# Fitting a nanobody to a BRCT domain-containing protein

How does a binder fit a surface where acidic, basic and oily side chains lie close together? Covering an oily patch can be favorable, but burying a neighboring charge without a partner is costly. This site on a BRCT domain-containing protein from Pseudomonadaceae poses that problem to a 126-residue nanobody.

Target sequence: MQPLRFIYQDAKDEVREWVIPRWTENTRYIQGRSEHDSLPRTFRKDRVLEYLEGAEQLLFDLAEPAPEPAPRAQLDSRPQILFTGFKSADRARLESKATEHGFRVMKNPGKSLVVLCIGYNAGPTKVEAARESGAFVVTEEQLDHLLLTGEVQC

Starting nanobody: QVQLVESGGGLVQPGGSLRLSCAASGSIFGESESGWYRQAPGKQRELVAHITDRGRTKYADSVKGRFTISRDNAKNTVYLQMNSLKPEDTAVYYCNEKRVYGLGGSDLSGIMLDSWGQGTQVTVSS

Co-folded model of the target and the binder:
């Protein structure tokens, strides 16, 4: 996979060049992490001013406009994540990391749970509930991979 | 775990039809886009058809007019209707879903989950 290089104007009209060595896409977005960033970013294709390198690899070269943000402030669209089976300090650290990546940290599983991250002492009841609702069940190492790439590996 | 399950593959004569189904299990939050890809022996995986959450479609040139992608949001299922099948359509067909979460008021924070099915074989032979 050739790196994707492009000039991007963010929502604050600040213009910057980005180099993304590994990335995924749909019709509206590119997601990846720059070599020097610790966190992945999701870029709107309709805000790319110019592709400098690697754009021949894109499957969806016609950008659809991204939806405008909903005017209702009470809707929380963040993906829900739950941590179970961790010691308190480890759980706090992982929950803070997840919040930084745009997850909504939950205290209990629900039908809208996207990710359950399990530690050494994870209880079978929460794991089964998460699987029944279709959530991804991941270890800490698998969560780190998800945060880097946007892929879930079992 | 959340999985995509393909069905509907099989052996069919040239000129025949098959309908592939891809049932998704998991969260319905976020925006989703779905697609069918195929990989013939010795070839790279290629996009066959793609559909957005608003129903916009894209097809590979080799299948335009013969294949139709559709979705049933109530069943979380995506379909590929394959008509006028040719030996060149012989491949393993993979369902793909790209779902994006967490883009509320921020353009640079969010998670895109890229999910793949295990594949279903389609063989077009007399």
């Amino acid at each position: 996979m050739q790196p994707l290089r492009f000039i991007y104007q963010d929502a604050k009209d600040e213009v910057r060049e980005w180099v993304i060595p590994r990335w995924t896409e749909n019709t509206r977005y590119i997601q990846g992490r720059s070599e020097h960033d610790s966190l992945p970013r999701t870029f709107r294709k309709d805000r790319v001013l110019e592709y400098l390198e690697g754009a021949e690899q894109l499957l969806f070269d016609l950008a659809e406009p991204a939806p405008e943000p909903a005017p209702r402030a009470q809707l929380d669209s963040r993906p829900q994540i739950l941590f179970t089976g961790f010691k308190s300090a480890d759980r706090a650290r992982l929950e803070s990391k997840a919040t930084e990546h745009g997850f909504r940290v939950m205290k209990n599983p629900g039908k809208s749970l996207v990710v359950l991250c399990i530690g050494y002492n994870a209880g079978p009841t929460k794991v089964e509930a998460a699987r029944e609702s279709g959530a991804f069940v991941v270890t800490e190492e698998q969560l780190d991979h998800l945060l880097l790439t946007g892929e879930v590996q079992c | 775990q959340v999985q995509l399950v393909e069905s509907g593959g099989g052996l069919v004569q040239p000129g025949g039809s098959l309908r592939l189904s891809c049932a998704a299990s998991g969260s319905i939050f976020g925006e989703s886009e779905s697609g069918w890809y195929r990989q013939a022996p010795g070839k790279q995986r290629e996009l066959v058809a793609h559909i957005t959450d608003r129903g916009r479609t894209k097809y590979a040139d080799s299948v335009k007019g013969r294949f139709t992608i559709s979705r049933d949001n109530a069943k979380n299922t995506v379909y590929l209707q394959m008509n006028s099948l040719k030996p060149e359509d012989t491949a393993v067909y993979y369902c793909n879903e790209k779902r994006v979460y967490g883009l509320g008021g921020s353009d640079l924070s969010g998670i895109m989950l890229d999910s793949w099915g295990q594949g279903t074989q389609v063989t077009v032979s007399s």

All structures and binding outcomes here are computed by a model rather than measured. Numbering is sequential along each chain and follows no antibody scheme. Each trial swaps binder residues in the parent sequence, meaning the best design so far, and is compared with it.

## CDR3 and the CDR2 edge

Which way does predicted binding move with K98L, given that binder K98 rests against target E25 and N26?

Downward, so the swap is dropped. The variant has no reliable modelled placement, leaving its contacts unknown. Lysine's charge may suit the acidic E25 better than an oily leucine does.

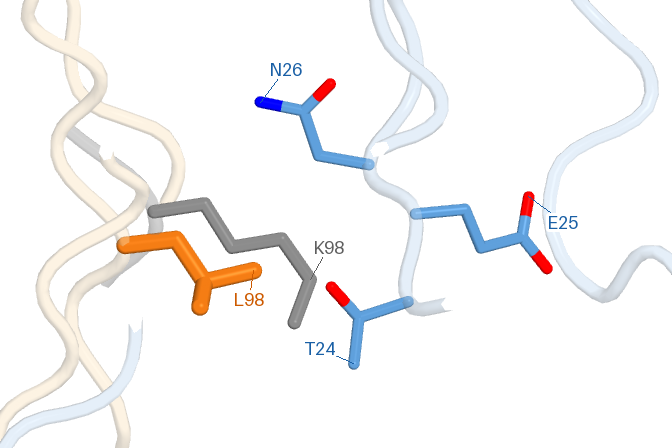
K98L beside target T24, E25 and N26, with the old side chain gray, the new one orange and target residues blue. Throughout, dashed lines are the polar contacts of just the one model drawn; some don't hold up in repeat predictions, and the text doesn't count them.

Binder L113 touches target F136 and L146. Does L113I leave predicted binding better or worse?

Far better, and L113I joins the parent sequence. Isoleucine meets target F103, while binder R54 gains a salt bridge to target E64 and binder D107 a hydrogen bond to target A11's backbone. Branching nearer the backbone probably fits this hydrophobic patch better.

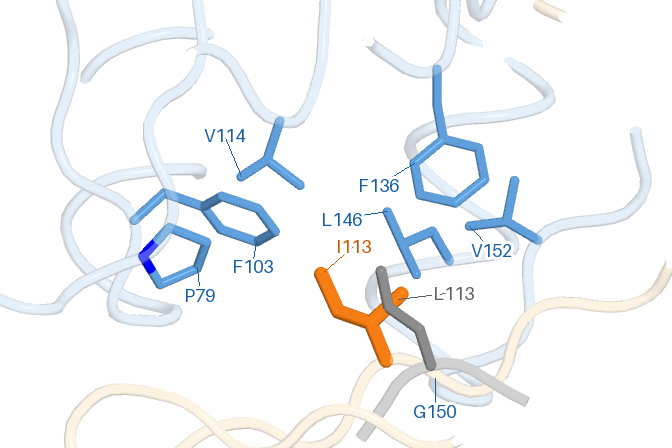
L113I among target F103, F136 and L146.

In CDR2, D53 pairs with target R28, and K58 hydrogen-bonds to target L59's backbone. Does D53K+K58S bring stronger predicted binding?

No, it weakens greatly, and neither swap is kept. Both positions lose steady contact, and binder E31 also loses its salt bridge to R28. Lysine may be repelled by that arginine and serine may be too short to reach L59, but their effects cannot be separated.

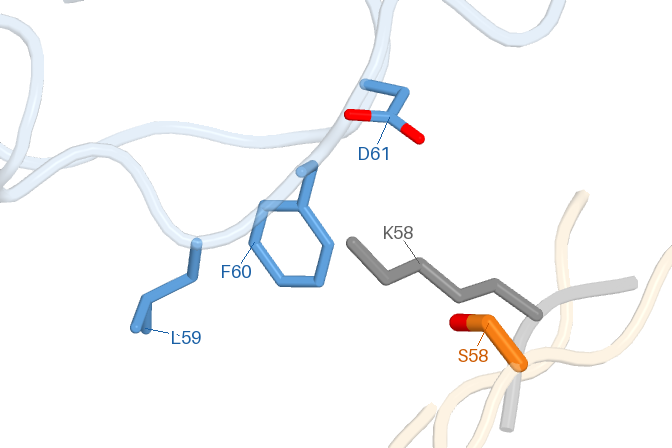
K58S near target L59, F60 and D61.

## The middle of CDR3

Binder D107 forms a salt bridge with target R47, hydrogen-bonds to Y8 and A11, and lies against D10. Binder I111 touches target P79, G102 and F103. Should D107H+I111V leave predicted binding intact or change it?

Change it, much for the worse, so the parent sequence stands. Histidine keeps only target D10, and valine only F103. The lost charge pair and the smaller hydrophobic side chain could both contribute.

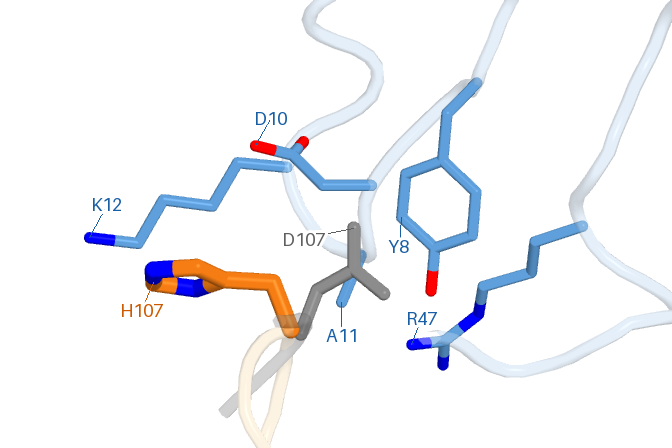
D107H near target Y8, D10, A11 and R47.

Starting from those same contacts, is it true or false that D107Y+I111V costs predicted binding?

True, a great deal, and the pair is discarded. The binder shifts, with tyrosine against target R41 and valine against P79. Tyrosine cannot supply aspartate's charge, though the accompanying I111V again clouds the cause.

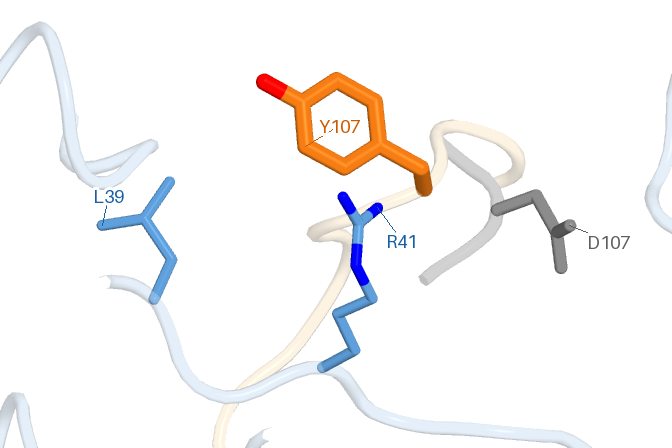
D107Y near target L39 and R41, with the old binder laid onto the new pose.

Binder S106 has no lasting partner, while L108 touches target Y8, W18, R41 and F43 and shares a backbone hydrogen bond with T42. What would you expect from S106G+L108G?

Expect stronger binding, and both swaps enter the parent sequence. Binder G106 remains unpartnered and G108 keeps the backbone bond, while D107 loses its bond to target Y8 and gains a salt bridge to R41. Less bulk or more flexibility may let the loop approach that arginine, although neither swap is tested alone.

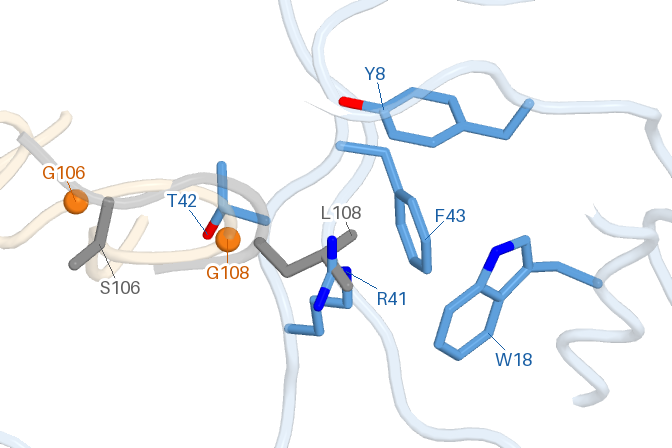
S106G+L108G with target Y8, W18, R41, T42 and F43.

Binder V100 only grazes target N26 and Y29, and G108 holds target T42 through its backbone. In which direction does V100D+G108T move predicted binding?

Sharply downward, and neither swap is kept. The model finds no dependable arrangement, so contacts cannot explain the loss. Partly burying a charge or restricting the glycine's backbone could each be responsible.

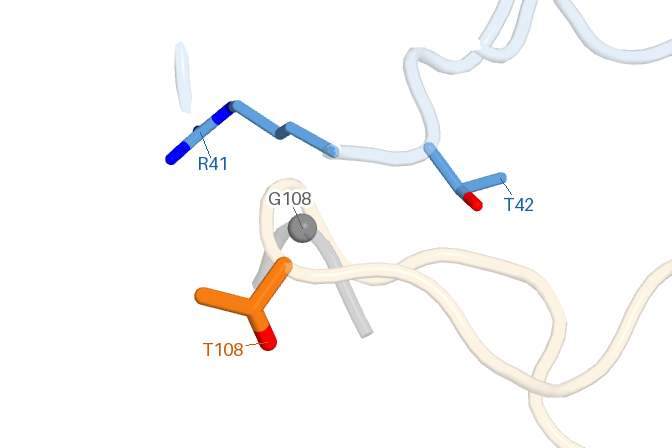
G108T near target R41 and T42, with the variant laid onto the earlier design's pose.

Binder M112 lies across target T24, E25, N26, Y29 and Q31, the patch that V100 skims. Is predicted binding better or worse with V100I+M112L?

Neither; it looks about equal, and the parent sequence stays. Isoleucine now rests on target Y29, while leucine leaves Y29, keeps methionine's other partners and bonds to Q31 through its backbone. These similar hydrophobic residues seem to share out the same surface.

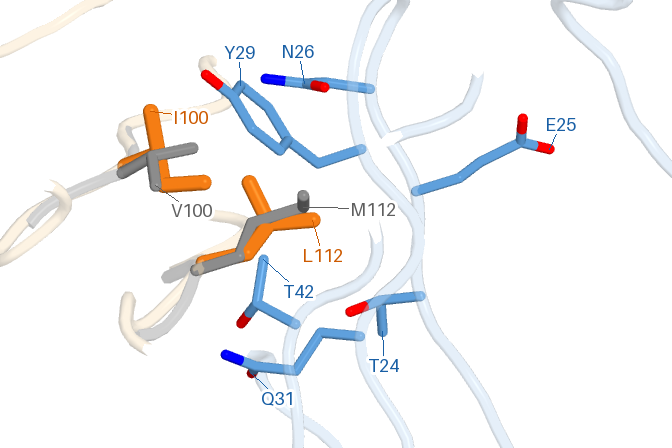
V100I+M112L with target T24, E25, N26, Y29 and Q31.

Binder G105 just brushes target S77. Does G105R strengthen predicted binding?

No, it weakens, and glycine stays. Arginine makes only glancing contact with target A11, R44 and R47, and its positive charge is probably unwelcome beside those arginines.

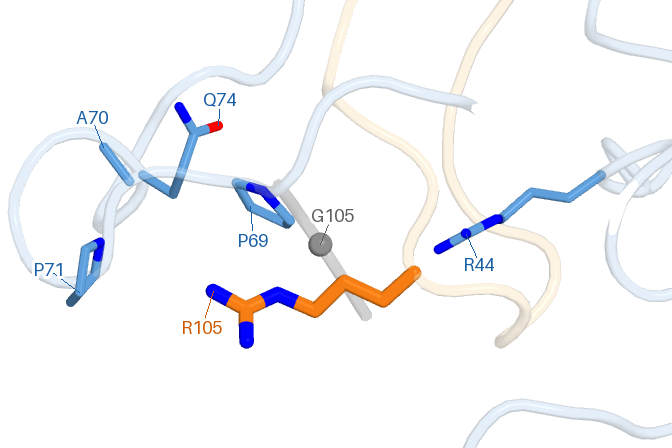
G105R near target R44, P69, P71 and Q74, with the old binder laid onto the new pose.

## CDR2 and the far end of CDR3

Binder R54 sits near the like-charged target R28. Binder D114 lies against the like-charged target E151, with backbone hydrogen bonds to G150 and V152. Should R54Y+D114T preserve predicted binding or change it?

Change it, for the better, and both swaps join the parent sequence. Tyrosine hydrogen-bonds to target T27 and lies against R28, A66 and P67, while threonine keeps the backbone bonds. Relief of repulsion at either position, or the ring's added contact, may explain the gain.

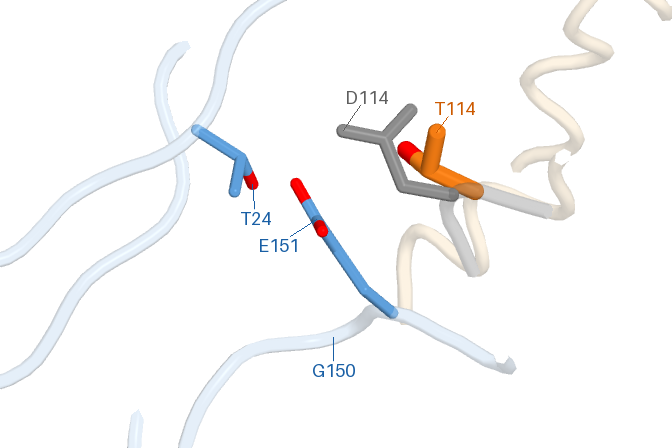
D114T beside target T24, G150 and E151.

Binder D107 now pairs with target R41 and R47, near D10 and A11, and binder S115 touches target F136. True or false: D107N+S115W costs some predicted binding?

True, and both swaps are set aside. Asparagine hydrogen-bonds to target D10 and R41, and tryptophan spreads over target V115, F136, V138 and V152. The lost salt bridges may outweigh this broader contact, though tryptophan's bulk could carry its own cost.

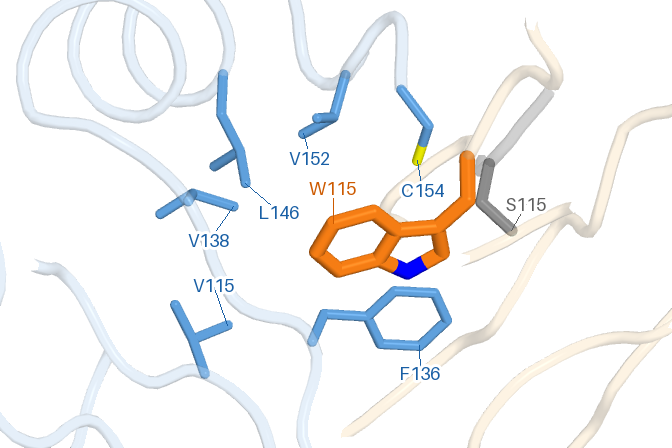
S115W among target V115, F136, V138 and V152.

Binder G26 skims target S133 and G134, while G110 hydrogen-bonds through its backbone to target Q31 and T42. What would you expect of G26A+G110K?

Expect much weaker binding, so both glycines remain. Alanine keeps the same faint contacts. Lysine presses on target Y29 and T42, the Q31 bond disappears, and the binder shifts. Crowding at 110 is the likelier cause, though it is not isolated.

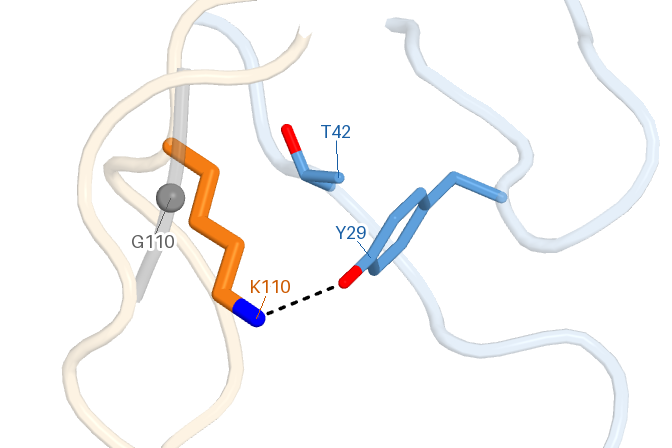
G110K beside target Y29 and T42.

## Polar and hydrophobic contacts across the loops

Binder K98 touches target E25 and N26 and hydrogen-bonds to E25's backbone. Binder M112 covers target T24, E25, N26 and Y29 and bonds to Q31. Which way does K98Q+M112L take predicted binding?

Downward, and the pair is dropped. Glutamine keeps the hydrogen bond, while leucine again leaves target Y29. Together with K98L, this suggests that positive charge matters at 98, but M112L may also cost something without V100I beside it.

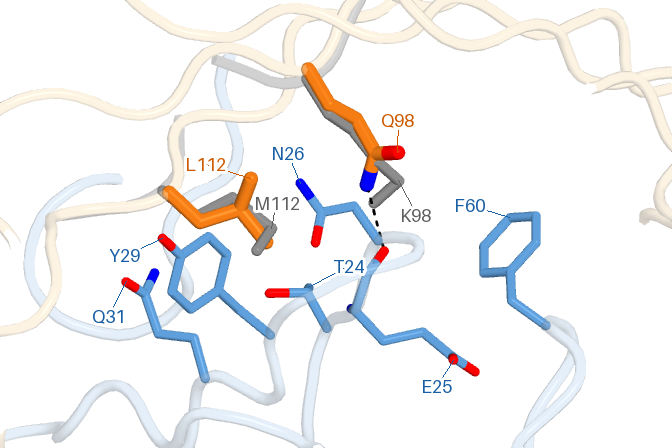
K98Q+M112L with target E25, N26, Y29 and Q31.

Binder H50 rests on target F60, and I113 on target F103 and L146. Does H50M+I113D make predicted binding better or worse?

Far worse, so the parent sequence is unchanged. No trustworthy complex emerges. Placing aspartate in an oily patch is a plausible cause, since its charge must shed water, but H50M may contribute.

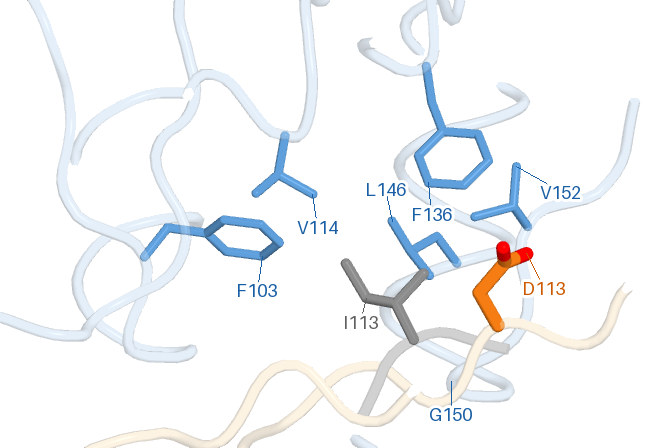
I113D among target F103, F136 and L146.

Binder G102 shares a backbone hydrogen bond with target S77, and binder I111 touches the target's P79, G102 and F103. Does G102T+I111T yield stronger predicted binding?

No, it weakens, and neither swap is retained. The S77 bond survives, but T111 reaches only P79. As with valine, a smaller residue at 111 may cover too little of the patch, although this position never changes alone.

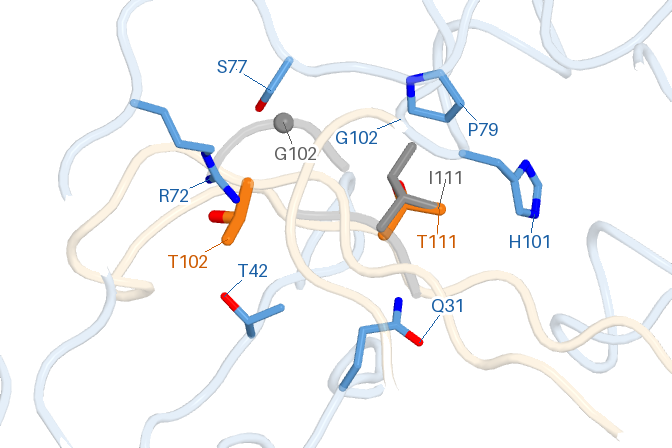
G102T+I111T with target S77, P79, H101 and G102.

Binder R56 lies along target E64 and forms a salt bridge with it. Should R56I leave predicted binding intact or alter it?

Alter it, for the worse, so arginine stays. Isoleucine finds no lasting partner, probably because it lacks the reach and charge to engage the glutamate.

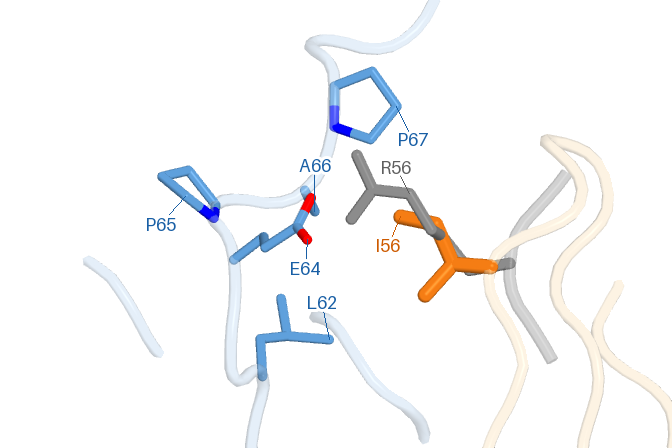
R56I near target L62, E64 and P65.

With binder D107 still paired to target R41 and R47, is it true or false that D107Y alone costs predicted binding?

True, and the loss is large, so aspartate stays. Tyrosine rests against target W18 and R41 but forms no salt bridge. Every variant replacing D107 fares worse, and this single swap most directly suggests that its negative charge matters.

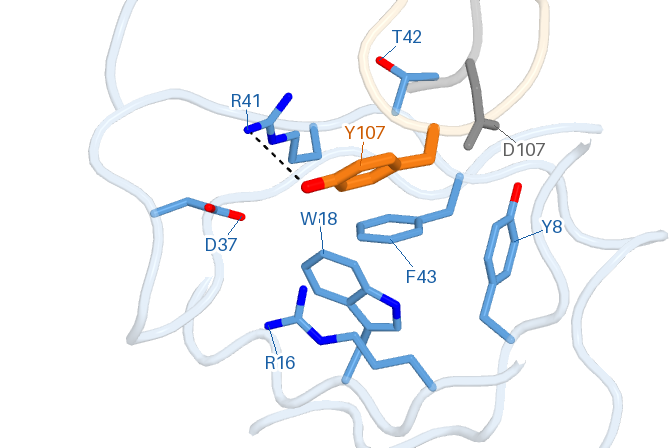
D107Y near target Y8, W18 and R41, with the old binder laid onto the new pose.

## The whole interface

The best design carries R54Y+S106G+L108G+L113I+D114T. It is predicted to bind far better than the starting nanobody, with a confidently modelled interface.

Final sequence: QVQLVESGGGLVQPGGSLRLSCAASGSIFGESESGWYRQAPGKQRELVAHITDYGRTKYADSVKGRFTISRDNAKNTVYLQMNSLKPEDTAVYYCNEKRVYGLGGGDGSGIMITSWGQGTQVTVSS

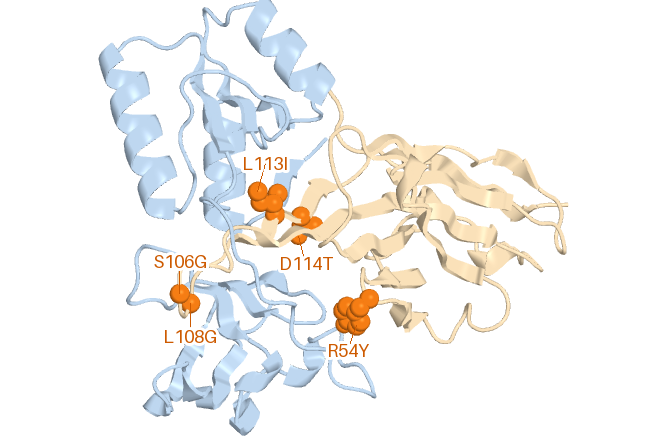
The final complex, with the target pale blue, the binder pale orange and side chains that differ from the start as orange spheres.

What does this target want from a binder?

The predictions favor matched charges: aspartate at binder 107 for target R41 and R47, arginine at 56 for target E64, and lysine at 98 beside target E25. On the hydrophobic patch around target F103, they favor isoleucine at 113.

Paired swaps give less certain support to isoleucine at 111, aspartate at 53, lysine at 58, tyrosine at 54 and an uncharged residue at 114. They also point to glycines at 106, 108 and 110, in the stretch whose backbone meets target T42. Positions 100 and 112 tolerate a joint change to similar hydrophobic residues.

The predictions disfavor arginine at 105 and, more tentatively, acid at 100 or 113 and bulk at 110. They also argue against giving up the salt bridges at 56 and 107 for hydrophobic or aromatic side chains.